Target, small ribosomal subunit protein bS6 from Methylibium petroleiphilum: MRHYEIVLLIHPDQSEQVPAMLERYKGLVTAAGGKVHRVEDWGRRQLAYLINKLAKAHYLCLNIECSKETLLELETGFKFNDAVLRHLTVVKSKAETAPSIMMKAVEREESRKAPQPQEAAA

Starting binder, a nanobody: QVQLQESGGGLVQAGGSLRLSCAASGGFSAADIFGWFRQAPGKEREFVAASNLLGGRTYYADSVRGRFTISRDNAKNTVYLEMNSLKPEDTAVYYCAAADPLVLEGRGPEDYDFWGQGTQVTVSS

Folding the sequences together gives this model.
Amino acid sequence: MRHYEIVLLIHPDQSEQVPAMLERYKGLVTAAGGKVHRVEDWGRRQLAYLINKLAKAHYLCLNIECSKETLLELETGFKFNDAVLRHLTVVKSKAETAPSIMMKAVEREESRKAPQPQEAAA
Amino acid sequence: QVQLQESGGGLVQAGGSLRLSCAASGGFSAADIFGWFRQAPGKEREFVAASNLLGGRTYYADSVRGRFTISRDNAKNTVYLEMNSLKPEDTAVYYCAAADPLVLEGRGPEDYDFWGQGTQVTVSS
């Protein structure tokens, strides 16, 4: 078992599928005896560069502990899923559990907007 | 909290090489932007190099292009600056800095929220 961080950039029109995608990825990891240490949903964000002529992507950041075989299964799924524009996988020496810089900014944004009514008709 | 600690500075002869390290801890992502800046006495802090791993890009100041290389060891949460063909003009305190992935190039010190304490590099002629 090794620690990995995976950053996923998802097509911005596929944001509604993200919860299902995350459950599928977490399920693959845990079913194989791995652990999910941190999952961060950064939302749709402006890209620093165009990817496939898109200016936005939905960002996800997963920190997992799994076998090499489970990682290969995940990455094969990323490559064959047209909704996944890009992924970045890095090996980590330990579990990352603290919120990232980006997640702290996301949480700050959400706490400033949390009391507002949600629009059901939008 | 992100904490950054530089090391590897020192005294070196002109034409020599040094490798600076920046150990990062306390909640970061491989998507975060890391940069190196330097400050000579009496001068403003100037950009040296930045790494945007997610965007697949590195940026260098013109004065160091071809001589310095920024790189990462993601397993150890460590960022490096490999400095070759050093000149007396490279003498400065070198700082490591970090910013969220929404920063475009990271050339300005205003782009960075977290800074190390710096490590001295002195290049003798």

Residues are numbered sequentially along each chain, without antibody numbering. The site centres on the target's strands, which present Val7, Leu9, Trp42, Tyr59, Leu88 and Val90 alongside charged Glu5 and Arg86. Nearby are a loop carrying Tyr49 and a helix carrying Ile101 and Met102. At the start, the binder's CDR1 lies against target Glu5, Val7 and Trp42, its CDR2 against Leu9 and Leu88, and its CDR3 against the helix. All structures and binding effects described here are predicted by computer, and none has been measured.

What does Gly55Asp/Phe114Leu do to the starting design?

Result: The model rates this variant far less likely to bind and cannot place it reliably. Gly55 in CDR2 grazed target Tyr49 and Arg86, while Phe114 in CDR3 rested on target Ile101. The new charge or the smaller hydrophobic side chain could be responsible.

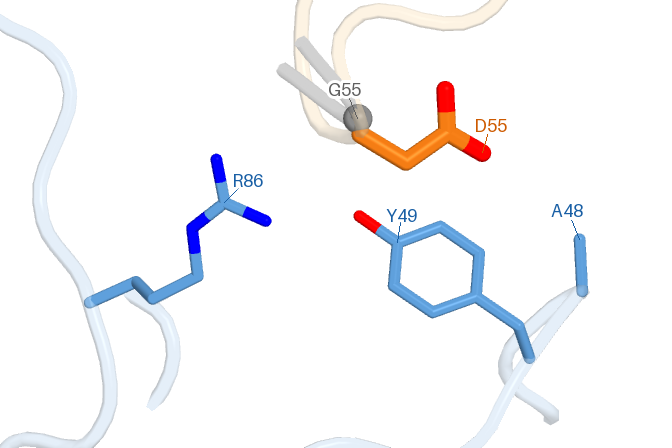
Gly55Asp near target Ala48, Tyr49 and Arg86, with the old side chain gray, the new one orange and target residues blue. Each close-up shows one of several predicted models, with close polar atoms joined by dashes; the text goes by what most predictions agree on, which may be fewer bonds.

How does Gly27Tyr, in CDR1, fare?

Result: Binding becomes much less likely, by the model, and no dependable pose emerges. Gly27 only brushed target Arg38 and the stretch from Ala98 to Ile101. A ring may crowd this spot, or the loop may need glycine's flexibility.

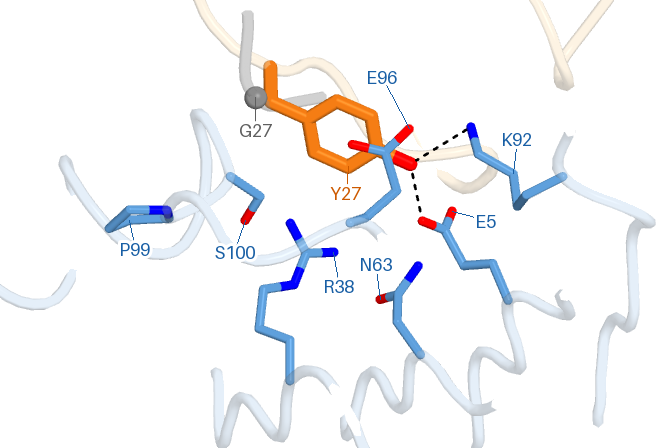
Gly27Tyr with target Arg38, Pro99, Ser100 and neighbours.

What follows from Ala31Ser, also in CDR1?

Result: The predicted chance of binding falls sharply, and the pose becomes uncertain. Ala31 fitted its methyl group against target Val7 and Trp42. Serine adds only a hydroxyl, which suggests that this hydrophobic spot accommodates a polar group poorly.

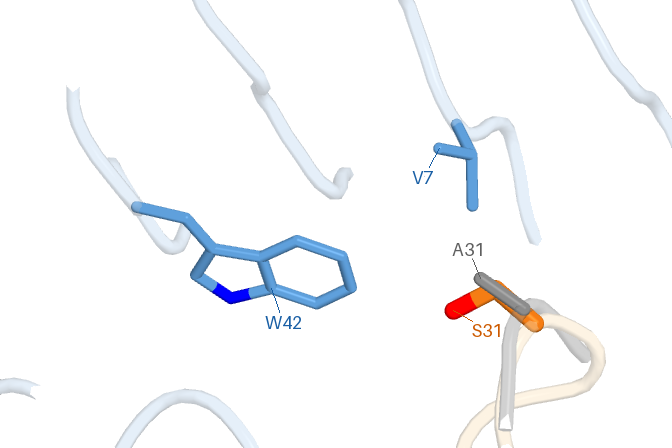
Ala31Ser beside target Val7 and Trp42.

What is the effect of Leu53Val in CDR2?

Result: By the model, the variant is about as likely to bind as the start, which remains the running best. Leu53 leaned on target Leu88, whereas the shorter valine makes no consistent contact. That contact seems to contribute little.

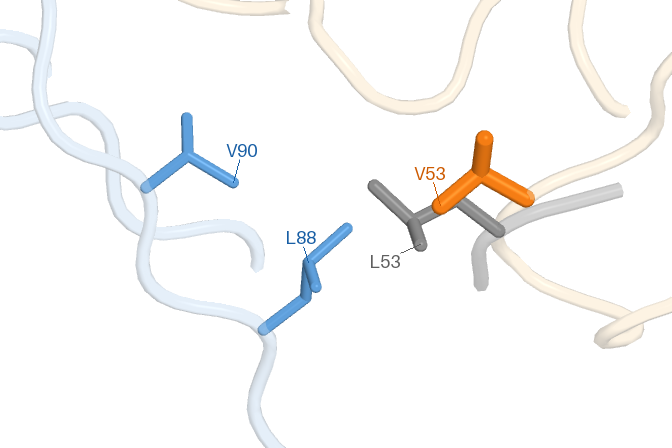
Leu53Val near target Leu88 and Val90.

What happens with Ser29Thr in CDR1?

Result: This variant is far more likely to bind, by the model, and becomes the running best. Ser29 hydrogen-bonded to target Glu5 and touched Trp42; threonine keeps only the Trp42 contact. Elsewhere, binder Asp32 leaves target Ile101, binder Ala75 loses its backbone-to-backbone bond with target Ser93, and binder Asn77 loses its bond to target Glu96. These losses do not explain the gain, though threonine's extra methyl may fit the indole better or steady the loop.

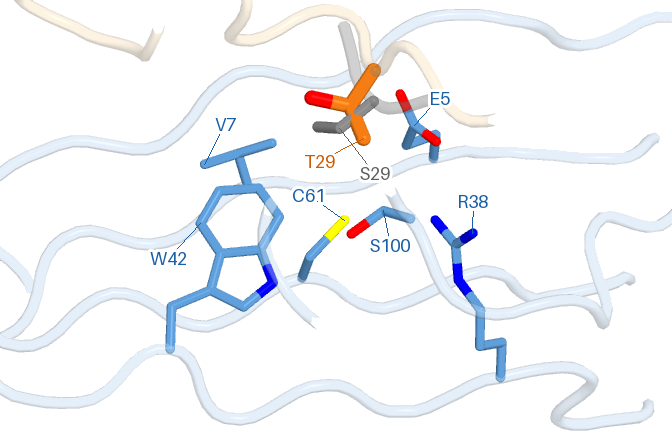
Ser29Thr among target Glu5, Val7, Trp42 and neighbours.

With Thr29 in place, what does Asp100Leu in CDR3 do?

Result: The model finds binding more likely, and the mutation is carried forward. Asp100 scarcely reached target Met102 in the running best, while leucine lies against both Ile101 and Met102. A hydrocarbon side chain plausibly suits this greasy helix surface better than a carboxylate, which is costly to shield from water.

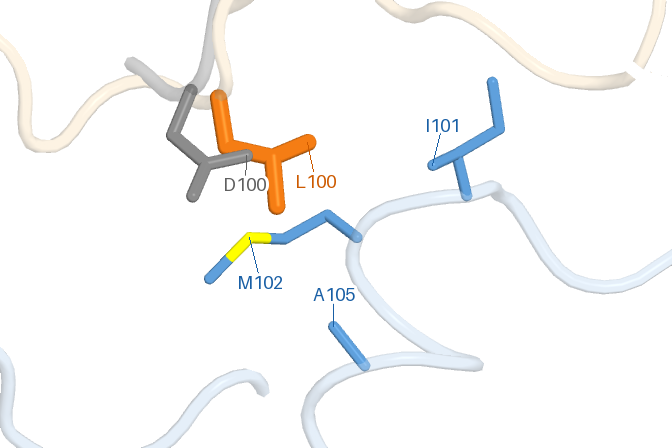
Asp100Leu against target Ile101, Met102 and Ala105.

How does Leu53Ser/Leu54Gln in CDR2 compare with the running best?

Result: It is much less likely to bind, by the model, with no trustworthy pose. Both leucines touched target Leu88, and Leu54 also covered Val7 and Leu9 while its backbone bonded to Arg86. Polar replacements are a poor match for this patch. The earlier tolerance of Val53 points toward position 54, although the pair does not separate the effects.

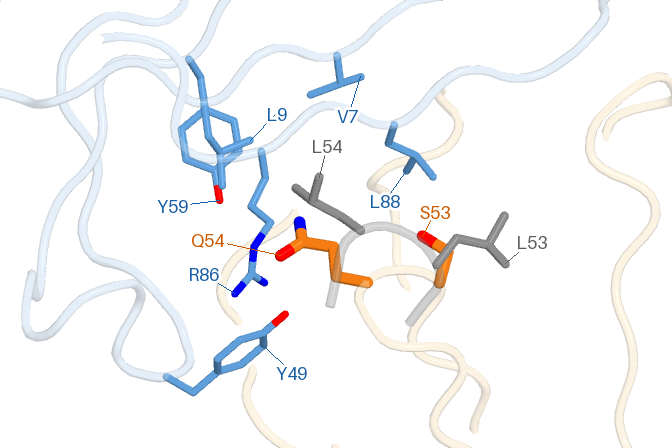
Leu53Ser/Leu54Gln with target Val7, Leu9, Arg86, Leu88 and neighbours.

What about Phe28Asp in CDR1?

Result: Modelled binding is far less likely, and the binder finds no settled position. In the running best, Phe28 rests on target Ile101. Aspartate probably fails to replace that hydrophobic cover, and the ring may also support the loop itself.

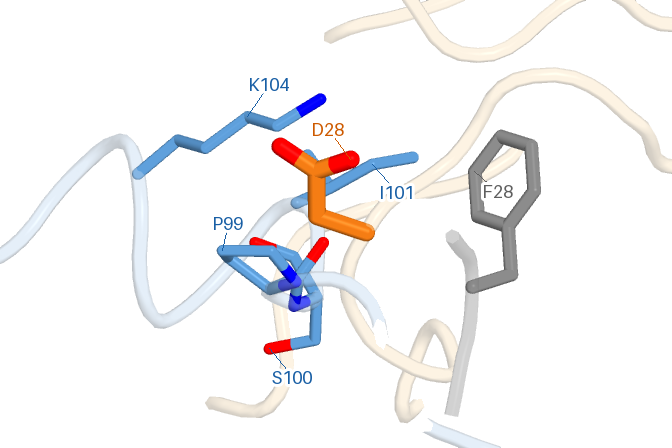
Phe28Asp laid onto the earlier design's pose, near target Pro99, Ser100, Ile101 and Lys104.

What does Leu54Pro do?

Result: The likelihood of binding drops steeply in the model. Proline touches target Tyr49 and Arg86 but gives up leucine's contacts with Val7, Leu9 and Leu88, along with the backbone hydrogen bond to Arg86. Its short ring also constrains the backbone and leaves no amide hydrogen, so lost reach and altered loop geometry may both matter.

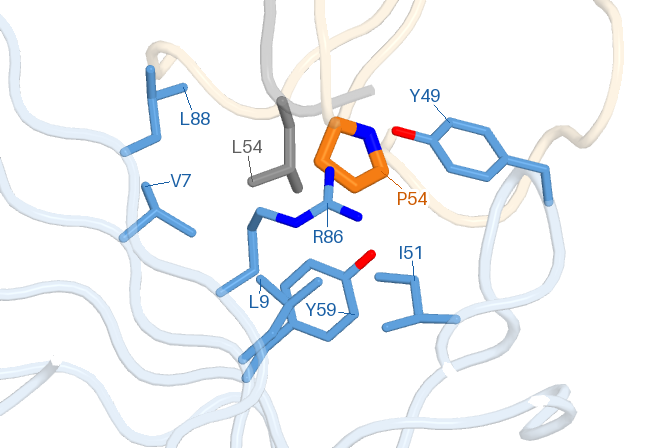
Leu54Pro with target Val7, Leu9, Tyr49, Arg86, Leu88 and neighbours.

How does Gly27Trp fare?

Result: The model judges it less likely to bind. In the running best, Gly27 forms a backbone-to-backbone hydrogen bond with target Ile101. Tryptophan keeps this bond and adds packing on Ile101, while binder Thr29 gains contact with target Glu5. The contacts do not account for the decline, but together with the tyrosine variant it suggests that large rings suit this position poorly.

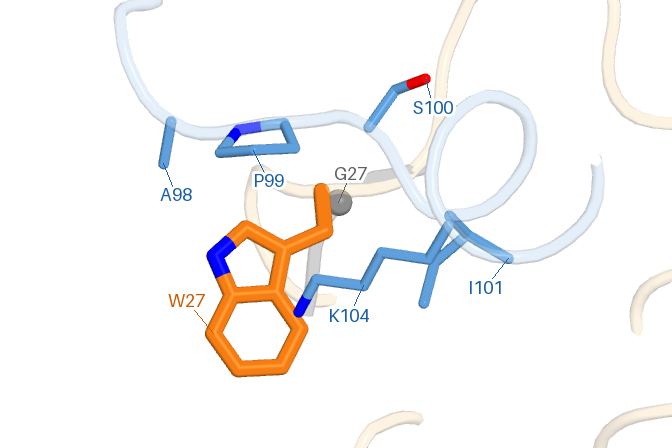
Gly27Trp beside target Pro99, Ser100, Ile101 and neighbours.

What comes of Gly26Trp/Gly55Glu, spanning CDR1 and CDR2?

Result: Binding is far less likely, by the model. Gly26 skimmed target Ile101 and Lys104, and tryptophan now presses on Ile101. Glu55 touches target Tyr49 but loses glycine's backbone bond to it. Binder Gly27 and Phe28 both lose their hold on target Ile101, Phe28 gains a backbone bond to target Lys92, and binder Leu104 leaves target Ala48. CDR1 appears to be displaced, though neither mutation can be blamed alone.

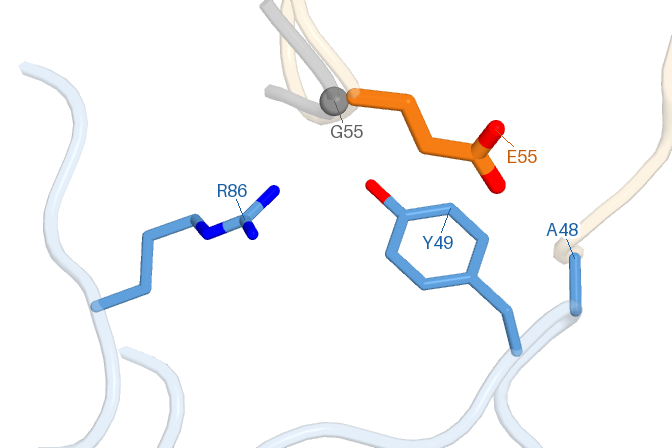
Gly55Glu near target Ala48, Tyr49 and Arg86.

What is the effect of Asn52Asp/Val103Ala, in CDR2 and CDR3?

Result: This pair is more likely to bind, by the model, and joins Thr29 and Leu100 in the running best. Residue 52 only grazes target Tyr49 before and after. Val103 brushed target Ala48, whereas alanine sits against Gln46, and binder Leu104 loses its packing on Ala48. The smaller side chain may let CDR3 settle differently, but the new charge at 52 could matter too.

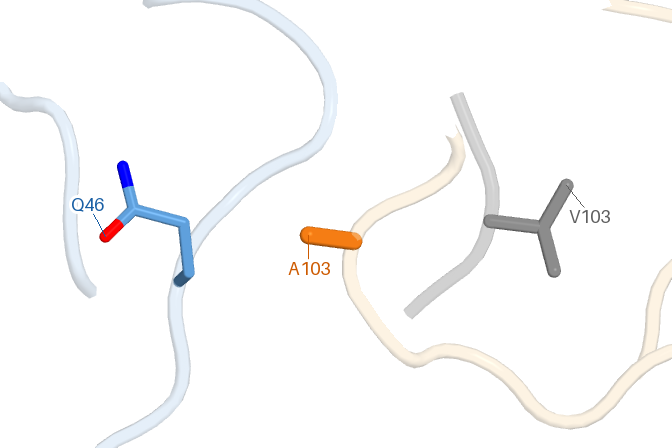
Val103Ala beside target Gln46, with the old binder laid onto the new pose.

What happens with Leu53Trp?

Result: The predicted likelihood of binding goes down. Tryptophan keeps leucine's contact with target Leu88 and extends to Val90, so added contact again brings no benefit. Since valine was tolerated here, the indole's bulk may be the problem.

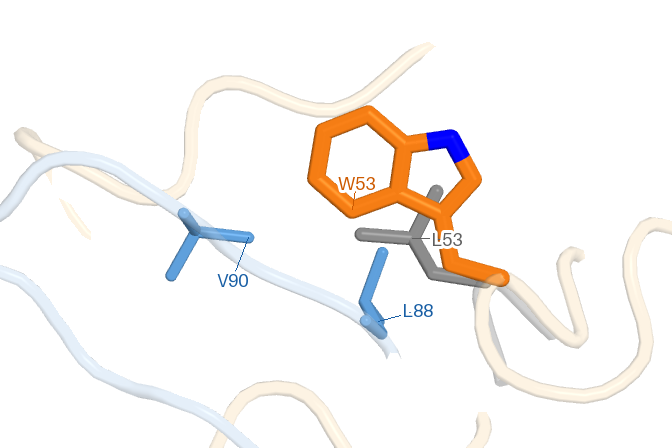
Leu53Trp with target Leu88 and Val90.

How does Leu104Tyr in CDR3 compare?

Result: The model sees about the same chance of binding, and the running best stands. Leucine and tyrosine each make only glancing contact with target Ala48, as expected for a position at the rim of the interface.

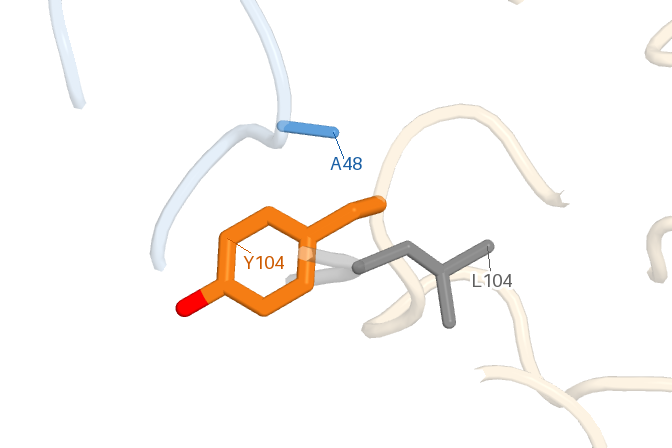
Leu104Tyr near target Ala48.

What does Gly55Phe do?

Result: Binding is roughly as likely as before, by the model, so glycine stays. Its backbone bonds to target Tyr49 and Arg86 give way to phenylalanine packing on Leu47, Tyr49 and Ile51, and the binder's own Tyr59 gains a hydrogen bond to target Tyr49. The gains and losses seem to balance. Bulk alone is therefore unlikely to explain the earlier variants with acidic residues here.

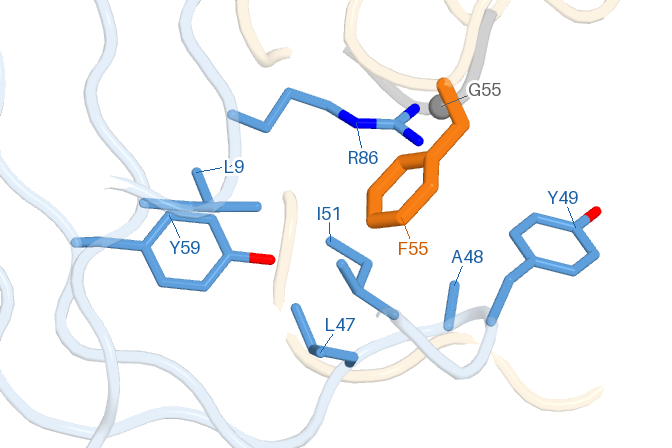
Gly55Phe among target Leu47, Tyr49, Ile51, Arg86 and neighbours.

What follows from Thr29Ser/Leu100Asp, which restores two starting residues?

Result: The variant is far less likely to bind, by the model. Ser29 keeps the target Trp42 contact and regains its bond to Glu5, and the contacts of binder Asp32, Ala75 and Asn77 lost with Ser29Thr return. Meanwhile binder Phe28 leaves target Ile101, binder Ala30 leaves target Leu88, and binder Gly55 loses its bond to target Arg86. Asp100 touches target Ile101 and Met102 just as leucine did, suggesting that the chemistry of a contact matters more than its presence. The outcome agrees with both single mutations.

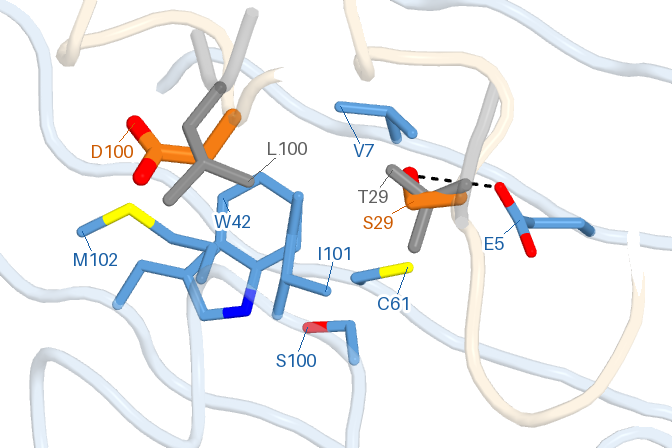
Thr29Ser/Leu100Asp with target Glu5, Trp42, Ile101, Met102 and neighbours.

How does Leu53Arg/Leu54Phe fare?

Result: The model makes binding much less likely. Both new residues still touch target Leu88, but Phe54 lacks leucine's contacts with Val7, Leu9 and Tyr59 and its backbone bond to Arg86. Binder Gly55, Ala75 and Asn77 also lose hydrogen bonds to target Arg86, Ser93 and Lys92, respectively. The flat ring may not fit leucine's place, or arginine may be repelled by target Arg86.

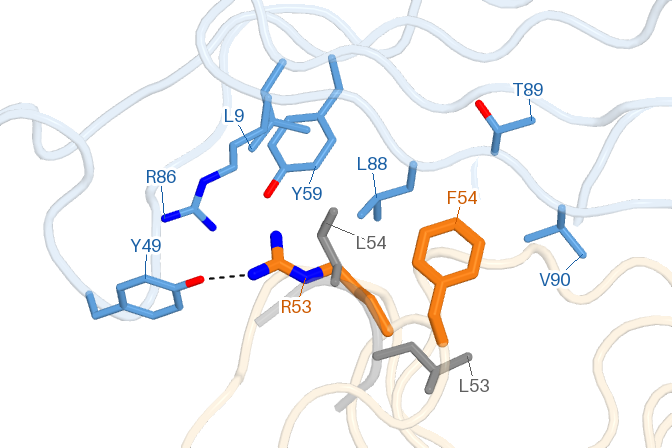
Leu53Arg/Leu54Phe near target Leu9, Tyr59, Arg86, Leu88 and neighbours, with the old binder laid onto the new pose.

The best design overall is Ser29Thr/Asn52Asp/Asp100Leu/Val103Ala. By the model, it is far more likely to bind than the start, and its interface is predicted with confidence.

Final sequence: QVQLQESGGGLVQAGGSLRLSCAASGGFTAADIFGWFRQAPGKEREFVAASDLLGGRTYYADSVRGRFTISRDNAKNTVYLEMNSLKPEDTAVYYCAAALPLALEGRGPEDYDFWGQGTQVTVSS

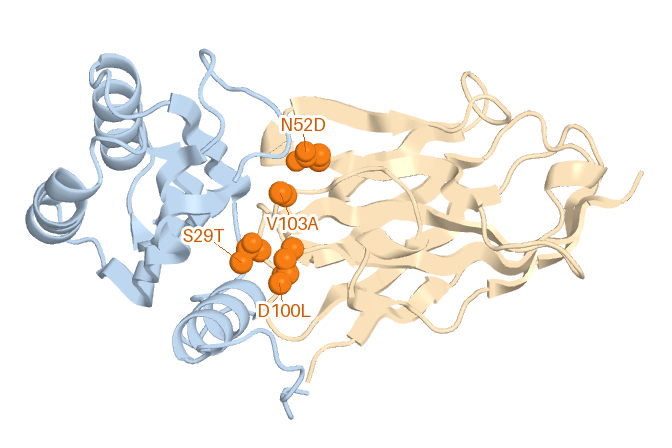
The final complex, with the target pale blue, the binder pale orange and side chains that differ from the start as orange spheres.

For this target, the predictions favor closely fitting hydrophobic side chains. On the strands, binder Leu54 covers target Val7, Leu9, Tyr59 and Leu88, binder Ala31 fits against target Val7 and Trp42, and threonine is preferred to serine at binder position 29, beside target Trp42. On the helix, binder Phe28 and Leu100 give target Ile101 nonpolar partners, with Leu100 also covering Met102. Backbone hydrogen bonds accompany this packing, from binder Gly27 to target Ile101, binder Ala30 to target Glu5, and binder Leu54 and Gly55 to target Arg86. Binder Asp52 and Ala103 are favored as a pair, while positions 53, 55 and 104 accept valine, phenylalanine and tyrosine, respectively, without gain.

The predictions disfavor large rings at binder positions 27 and 53, aspartate at 28 and 100, serine at 31 and proline at 54. Other replacements of Leu54, acidic residues at 55, tryptophan at 26 and leucine at 114 also warrant caution, although each appears only alongside another mutation.